# Reading the interface of a minibinder against a bacterial peptidase M15A domain

The target is a bacterial Peptidase M15A C-terminal domain-containing protein, and the sequence used here may be one domain of it. Its site spans helices, strands and loops, and mixes hydrophobic, polar and charged side chains. The binder is a helical minibinder of 78 residues.

Target sequence: MNKNTLIALSVVAAEAVVPLDAKEAASHFTIRELTHSATARRLGIDNTPPPQAVEAMYRLINDVLEPARIQYGSPIYVNSGYRCKALNKAVGGAERSYHLAGRAADLTTGSIEGNRRLYEILCTLPHRELILERGGIWIHVAW

Starting binder: QRERQRVDDRYYREVLAEAFRRSGSSGLSPAEQRQALINDLSEAEIDAYLRRLFGSFGYSIDLMYRVLDFLRRERARQ

Folding the sequences together gives this model.
């Protein structure tokens, strides 16, 4: 009776250890990817995150993005992550946007169909905001 | 080995095609409309066009600039 429970716990622990021990191969997202912005580049805006936003982005990666990537099984791209105040204003973001805190990302899988599927996966993960934007053109998620 | 991944340009073609379809553009395929933008308009004129097009559908400015980058790459390839 208890043998099956111990085996199940060992399997879960082994799975957690293996993905965490694989440095960059197990982490499909980086802070640089979450701070990259086409708008910032075009407008010459310095989008360097402060330390507290970096910490929030690691939580976003660990609790939301990486689990979603593993379940989806294919690449997930970050269109926009952390936004400094100037960048947030330039893109017309809400004054209290979670992007300002490094807690949000706008995502795409590279197709509207894939975005709808990723949205369903994200529904099962921690979030304070989750929006399938404009019929699936992109996804907004925040913790 | 993990390579840096960029969104495939097919996505930006899909985004732009959907915007053209929503605008009710006649006569031309999405590819023909895209090529006309590249052939006939300056970057500033394309910027103004996309601002009107994406603004009317509520598409983000960030997405617009990513589509502009895509169109620049397409022009460079011709």
């Amino acid at each position: 009776m208890n043998k099956n429970t111990l085996i199940a716990l060992s399997v879960v622990a082994a799975e957690a250890v293996v993905p965490l021990d694989a440095k960059e191969a197990a982490s499909h997202f980086t802070i640089r990817e979450l701070t990259h912005s086409a708008t910032a580049r075009r407008l010459g805006i310095d989008n360097t995150p402060p330390p507290q936003a970096v910490e929030a982005m690691y939580r976003l990666i660990n609790d939301v993005l990486e689990p979603a990537r593993i379940q989806y099984g294919s690449p997930i791209y970050v269109n926009s992550g952390y936004r400094c105040k100037a960048l947030n204003k330039a893109v017309g973001g809400a004054e209290r946007s979670y992007h300002l805190a490094g807690r949000a990302a706008d995502l795409t899988t590279g197709s509207i169909e894939g975005n709808r599927r990723l949205y369903e996966i994200l529904c099962t993960l921690p979030h304070r905001e989750l929006i399938l934007e404009r019929g699936g053109i992109w996804i907004h998620v925040a913790w | 080995q993990r390579e840096r991944q960029r969104v495939d340009d097919r996505y930006y073609r899909e985004v732009l095609a959907e915007a053209f379809r929503r605008s009710g553009s006649s006569g031309l395929s999405p590819a023909e409309q895209r090529q006309a933008l590249i052939n006939d308009l300056s970057e500033a004129e394309i910027d103004a066009y996309l601002r009107r097009l994406f603004g009317s559908f509520g598409y983000s400015i960030d997405l617009m600039y990513r589509v502009l980058d895509f169109l620049r790459r397409e022009r460079a390839r011709q």

All structures and changes in binding described here come from computation, not from measurement. Each mutant is made from the best binder so far, called the reference, and compared with it.

## Helix 4, helix 1 and the binder's loop

What does L63V do in helix 4?

Result: The mutant ranks lower than the reference. Binder L63 rests against target W138. Valine is shorter and less suited to a helix, so it may not reach the ring, though the mutant has no reliable pose to confirm this.

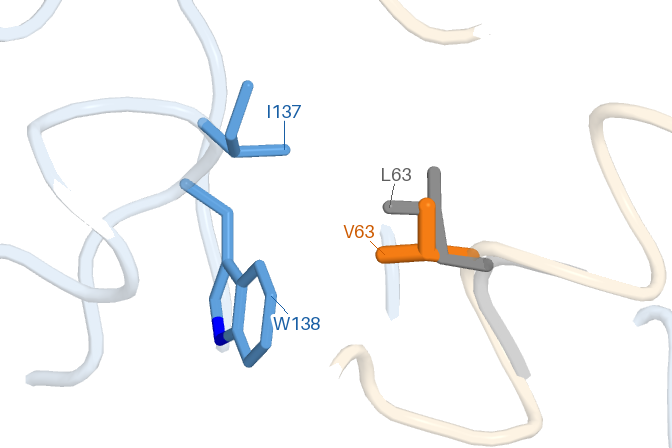
L63V is laid onto the reference pose, with the old side chain gray, the new one orange and target I137 and W138 blue. The close-ups each come from a single predicted structure, whose polar contacts are dashed; only those that persist from model to model count as bonds in the text.

How does E14I fare in helix 1?

Result: It scores below the reference. Binder E14 lies against target I112, so a hydrophobic replacement might seem a natural match. The mutant cannot be placed with confidence, however, and the cause stays open.

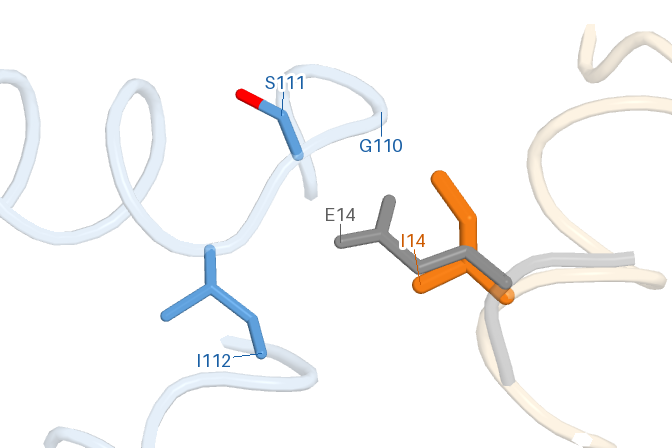
E14I is shown with target G110, S111 and I112.

What follows from Y65Q in helix 4?

Result: This mutation is expected to reduce affinity. The ring of binder Y65 packs against target T39 and R42. The new pose is uncertain, but glutamine probably cannot replace that broad, flat surface.

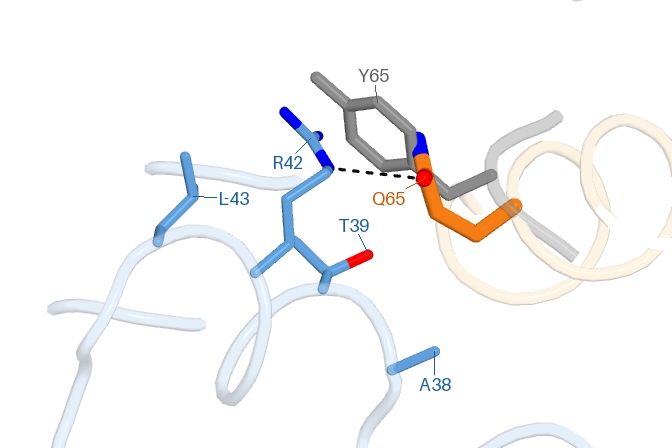
Y65Q appears with target A38, T39, R42 and L43.

What if helix 1 takes an aromatic side chain, E14W?

Result: The mutant ranks lower, and no dependable pose shows whether the contact with target I112 survives. Since isoleucine and tryptophan both lose here, this position may prefer a flexible, polar side chain.

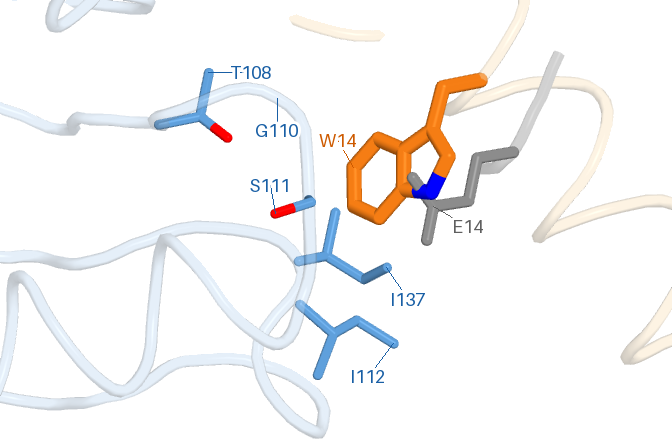
E14W is drawn with target T108, I112 and I137.

How does S60F+L68D, in the loop and helix 4, compare?

Result: The pair scores below the reference and has no clear pose. Binder S60 sits against target W138, where phenylalanine may be too bulky. Binder L68 only grazes target R42, and aspartate, despite its complementary charge, may destabilize the helix. Either mutation could be responsible.

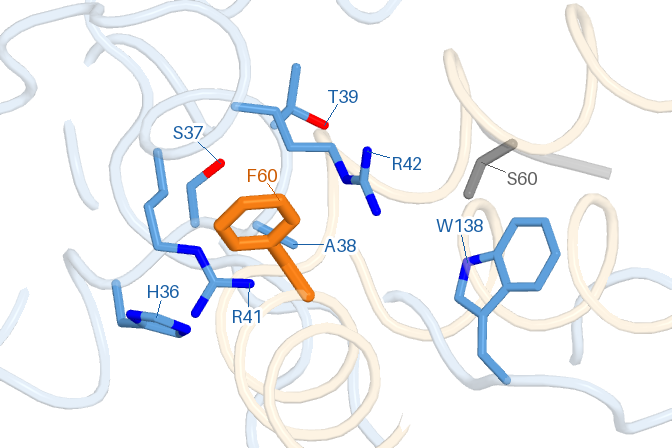
S60F is overlaid on the reference pose, with target residues including H36, T39, R42 and W138.

What comes of I61S at the start of helix 4?

Result: Affinity is expected to fall. Binder I61 makes a hydrophobic contact with target V91. A small, polar serine would plausibly give up that packing, although the mutant's placement is unresolved.

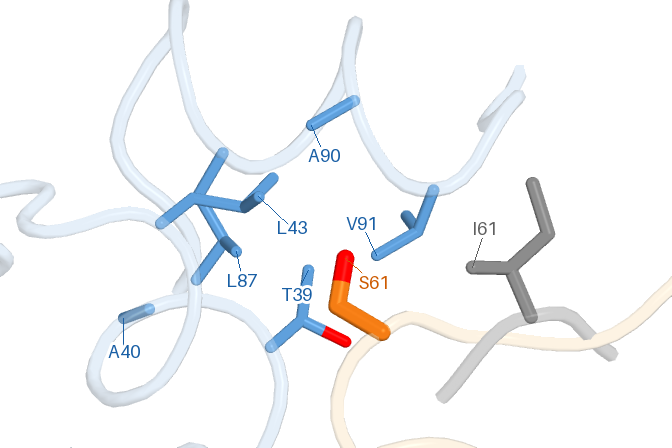
I61S is set on the reference pose, with target T39, A90 and V91.

Where does V7I+L63Y, spanning helices 1 and 4, rank?

Result: It ranks lower, so the starting binder remains the reference. Binder V7 touches target Y77 and T108, while binder L63 meets target W138. Both replacements add bulk and might crowd their partners, but there is no trustworthy pose, and this mutant alone cannot separate them.

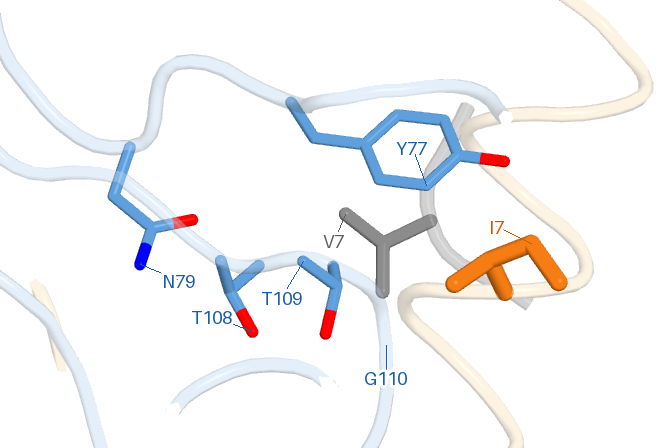
V7I is laid onto the reference pose, with target Y77, N79 and T108.

## Charge and packing along the two helices

What happens with D62E+R72E, both in helix 4?

Result: The mutant scores far above the reference and takes its place, so both mutations carry forward. Binder D62 hydrogen-bonds to target T39. The longer E62 bonds to target S37 and T39 and to the backbone of A38 and T39, while packing against S37 and A38. Its extra methylene seems to bring the carboxylate within reach of this cluster of donors.

Binder R72 puts a positive charge near target R42, and E72 removes that likely repulsion while making little contact. Elsewhere, binder Y11 gains a hydrogen bond to target N79, and binder Y65 gains packing with target A38. The credit belongs to the pair.

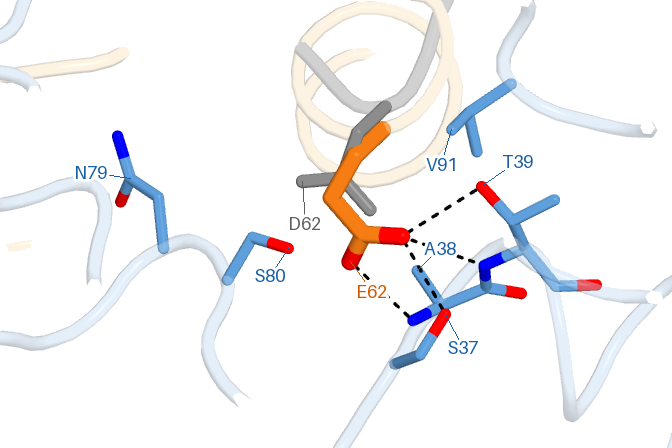
D62E is shown with target S37, A38, T39 and N79.

What is the effect of V7R in helix 1?

Result: It is expected to reduce affinity. Arginine keeps valine's contact with target Y77 and adds a salt bridge to target E33, but the binder shifts. Binder Y11 now touches target Y77, and binder R66 bonds to the target backbone at H36 and V78. In exchange, binder Y11 and E14 lose their bonds to the target backbone at I137 and I112, and binder V15 leaves I137. Those losses appear to outweigh the gains.

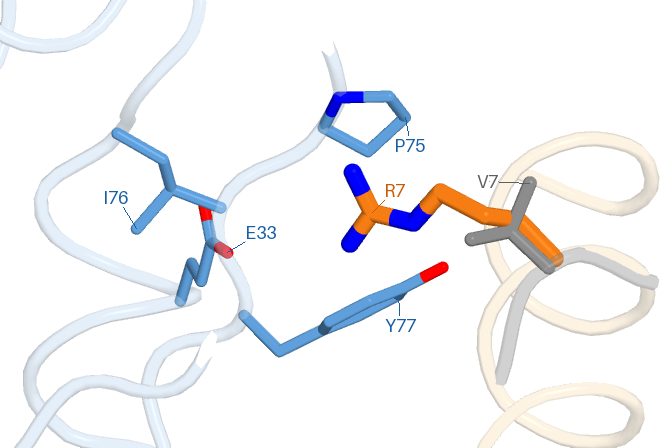
V7R is shown with target E33 and Y77, the old binder laid onto the new pose.

How does helix 4 take I61M?

Result: The mutant ranks about level with the reference and is not kept. Methionine touches target V91 as isoleucine does, although binder Y11 loses its bond to target N79. Taken with I61S, this suggests that hydrophobic bulk matters more here than exact shape.

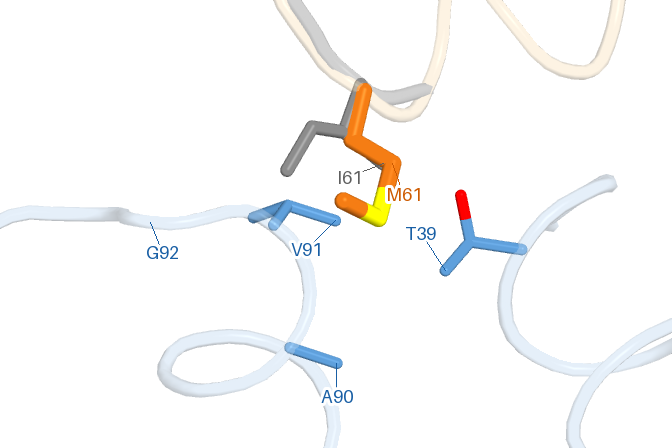
I61M appears with target T39, A90, V91 and G92.

What about E62L, next along the helix?

Result: It scores far below the reference and yields no convincing pose. A leucine side chain cannot make the hydrogen bonds that binder E62 forms with target S37, A38 and T39. This supports a major role for that network, without settling how much R72E contributes.

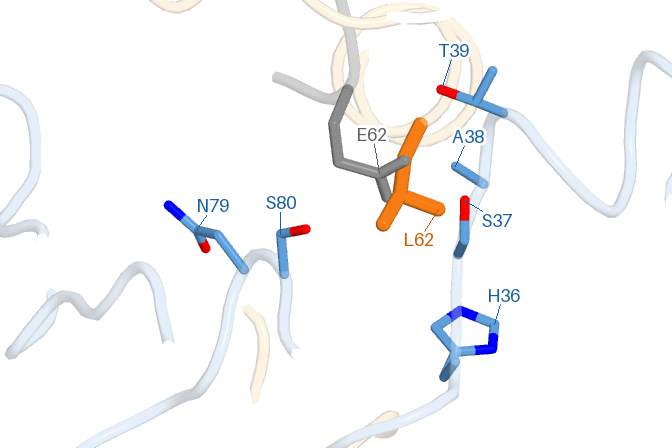
E62L is overlaid on the reference pose, with target S37, A38 and T39.

What does R66K, which keeps the positive charge, do in helix 4?

Result: The mutant ranks lower. Lysine still lies against target N79 but lacks arginine's hydrogen bond to its backbone. Binder E14 also loses its bond to the backbone of target I112, while binder E72 gains a salt bridge to target R42. Arginine's reach and bonding geometry probably matter beyond its charge.

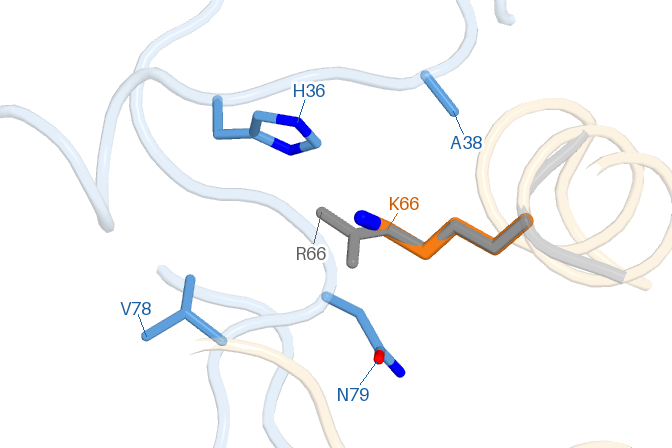
R66K is drawn with target H36, A38, V78 and N79.

How does D8M in helix 1 compare?

Result: It is expected to enhance affinity, and the mutant becomes the reference. Binder D8 has no lasting contact with the target, whereas M8 settles against target Y77 and T108. The flexible, nonpolar chain likely covers strand surface that a short, charged aspartate leaves unused. Binder E72 also forms a salt bridge with target R42.

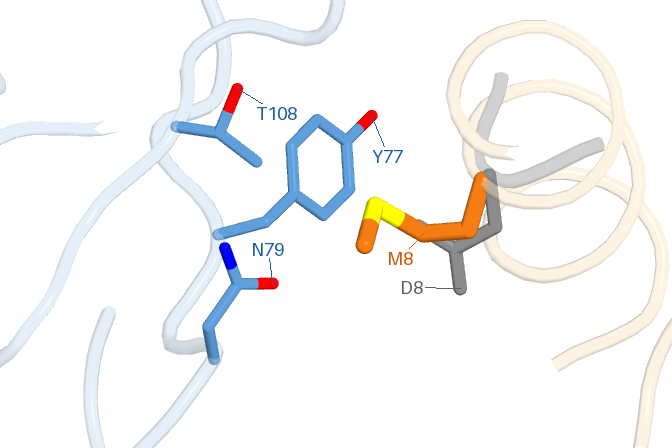
D8M is shown with target Y77, N79 and T108.

## From helix 3 and the loop to helix 1

What follows from F57L in helix 3?

Result: The mutant ranks far lower, with no reliable pose. Binder F57 hydrogen-bonds to target R134 through its own backbone, which leucine shares, so that contact does not explain the drop. The ring may instead support the binder's fold beside the loop.

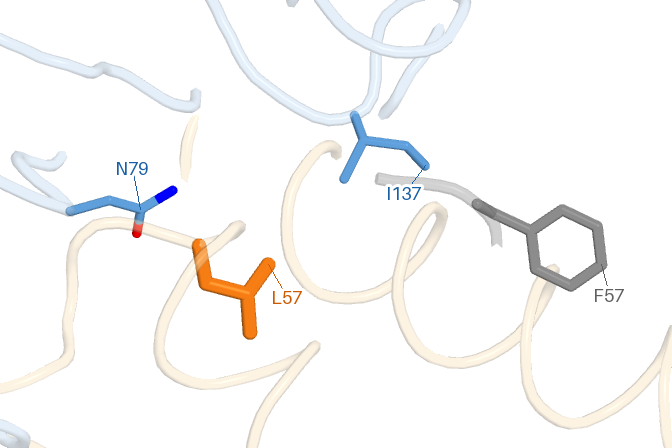
F57L is set on the reference pose, with target N79 and I137.

And what of D47E, also in helix 3?

Result: It scores above the reference and is carried forward. Neither side chain touches the target consistently. The binder even loses the F57 bond to target R134, the L63 packing with target W138 and the E72 salt bridge to target R42. The contacts do not account for the gain, though glutamate's greater preference for helices might.

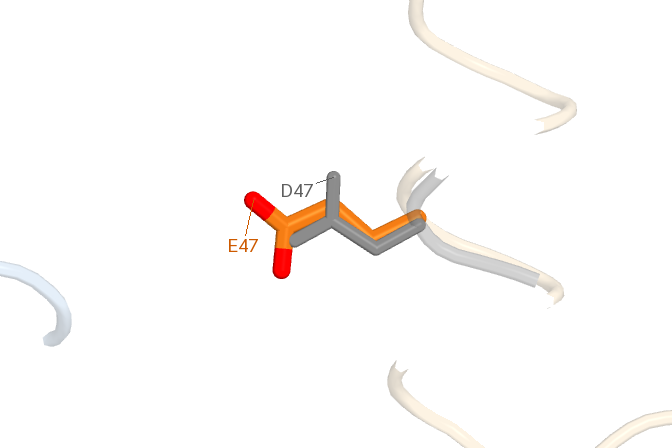
D47E is shown with no target residue close enough to draw.

How does the loop respond to S60M?

Result: The mutation is expected to reduce affinity. Methionine keeps serine's contact with target W138 and reaches target D106 as well. Binder E72 regains its salt bridge to target R42, but binder E14 loses its bond to the backbone of target I112. A small residue may suit this loop best, which would also fit S60F+L68D.

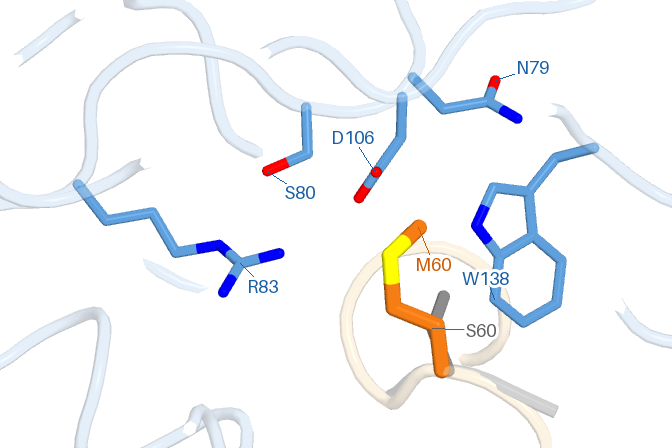
S60M appears with target R83, D106 and W138.

What does V7I do on its own in helix 1?

Result: It scores about the same as the reference, which stays in place. Valine and isoleucine both rest against target Y77. This points to L63Y as the likelier cause of the loss in V7I+L63Y, although the two mutants come from different references.

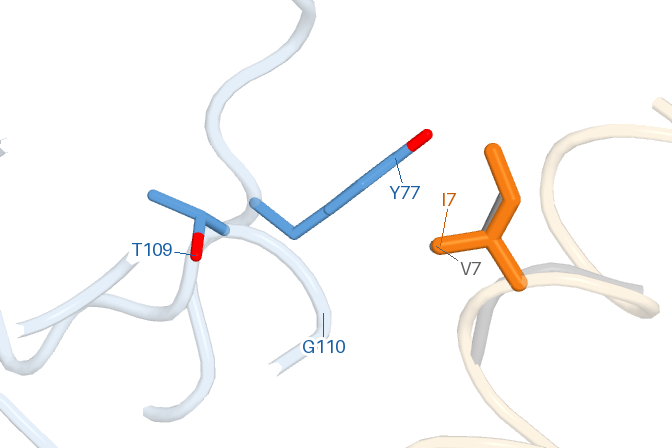
V7I is drawn with target Y77, T109 and G110.

## The whole interface

The best design carries D8M+D47E+D62E+R72E. It ranks far higher than the start, and its interface is predicted with confidence.

Final binder: QRERQRVMDRYYREVLAEAFRRSGSSGLSPAEQRQALINDLSEAEIEAYLRRLFGSFGYSIELMYRVLDFLERERARQ

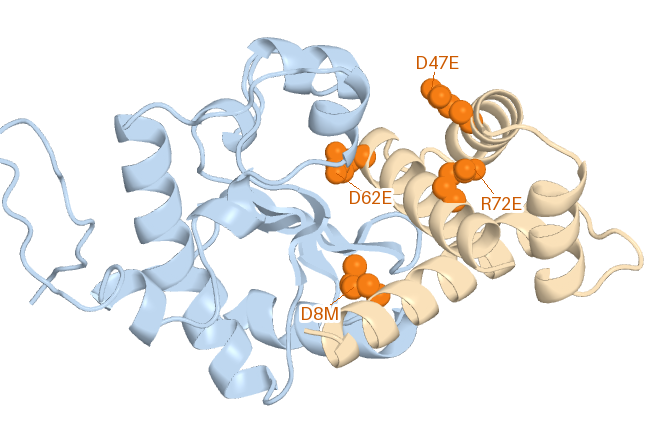
The final complex has the target in pale blue and the binder in pale orange, with side chains that differ from the start as orange spheres.

On helix 4, the predictions favor glutamate at binder position 62, bonding to target S37, A38 and T39. Around it they favor a sizeable hydrophobic residue at 61 against target V91, tyrosine at 65 against target T39 and R42, and arginine at 66 for the backbone of target N79. Acidic residues suit the target's basic patch: binder D69 pairs with target R41 and R42, and binder E43 with R42. Glutamate at 72 fits that pattern, though it is tested only alongside D62E.

On helix 1, they favor valine or isoleucine at 7 and methionine at 8 against target Y77, with binder Y11 and E14 holding the target backbone at I137 and I112. Elsewhere in the binder, they favor glutamate at 47, phenylalanine at 57, serine at 60 and leucine at 63.

The predictions argue against hydrophobic replacements at binder positions 14 and 62, added bulk at 60, arginine at 7, and smaller side chains at 57, 61, 63, 65 and 66. They also suggest avoiding new contacts that come at the cost of existing hydrogen bonds to the target's backbone.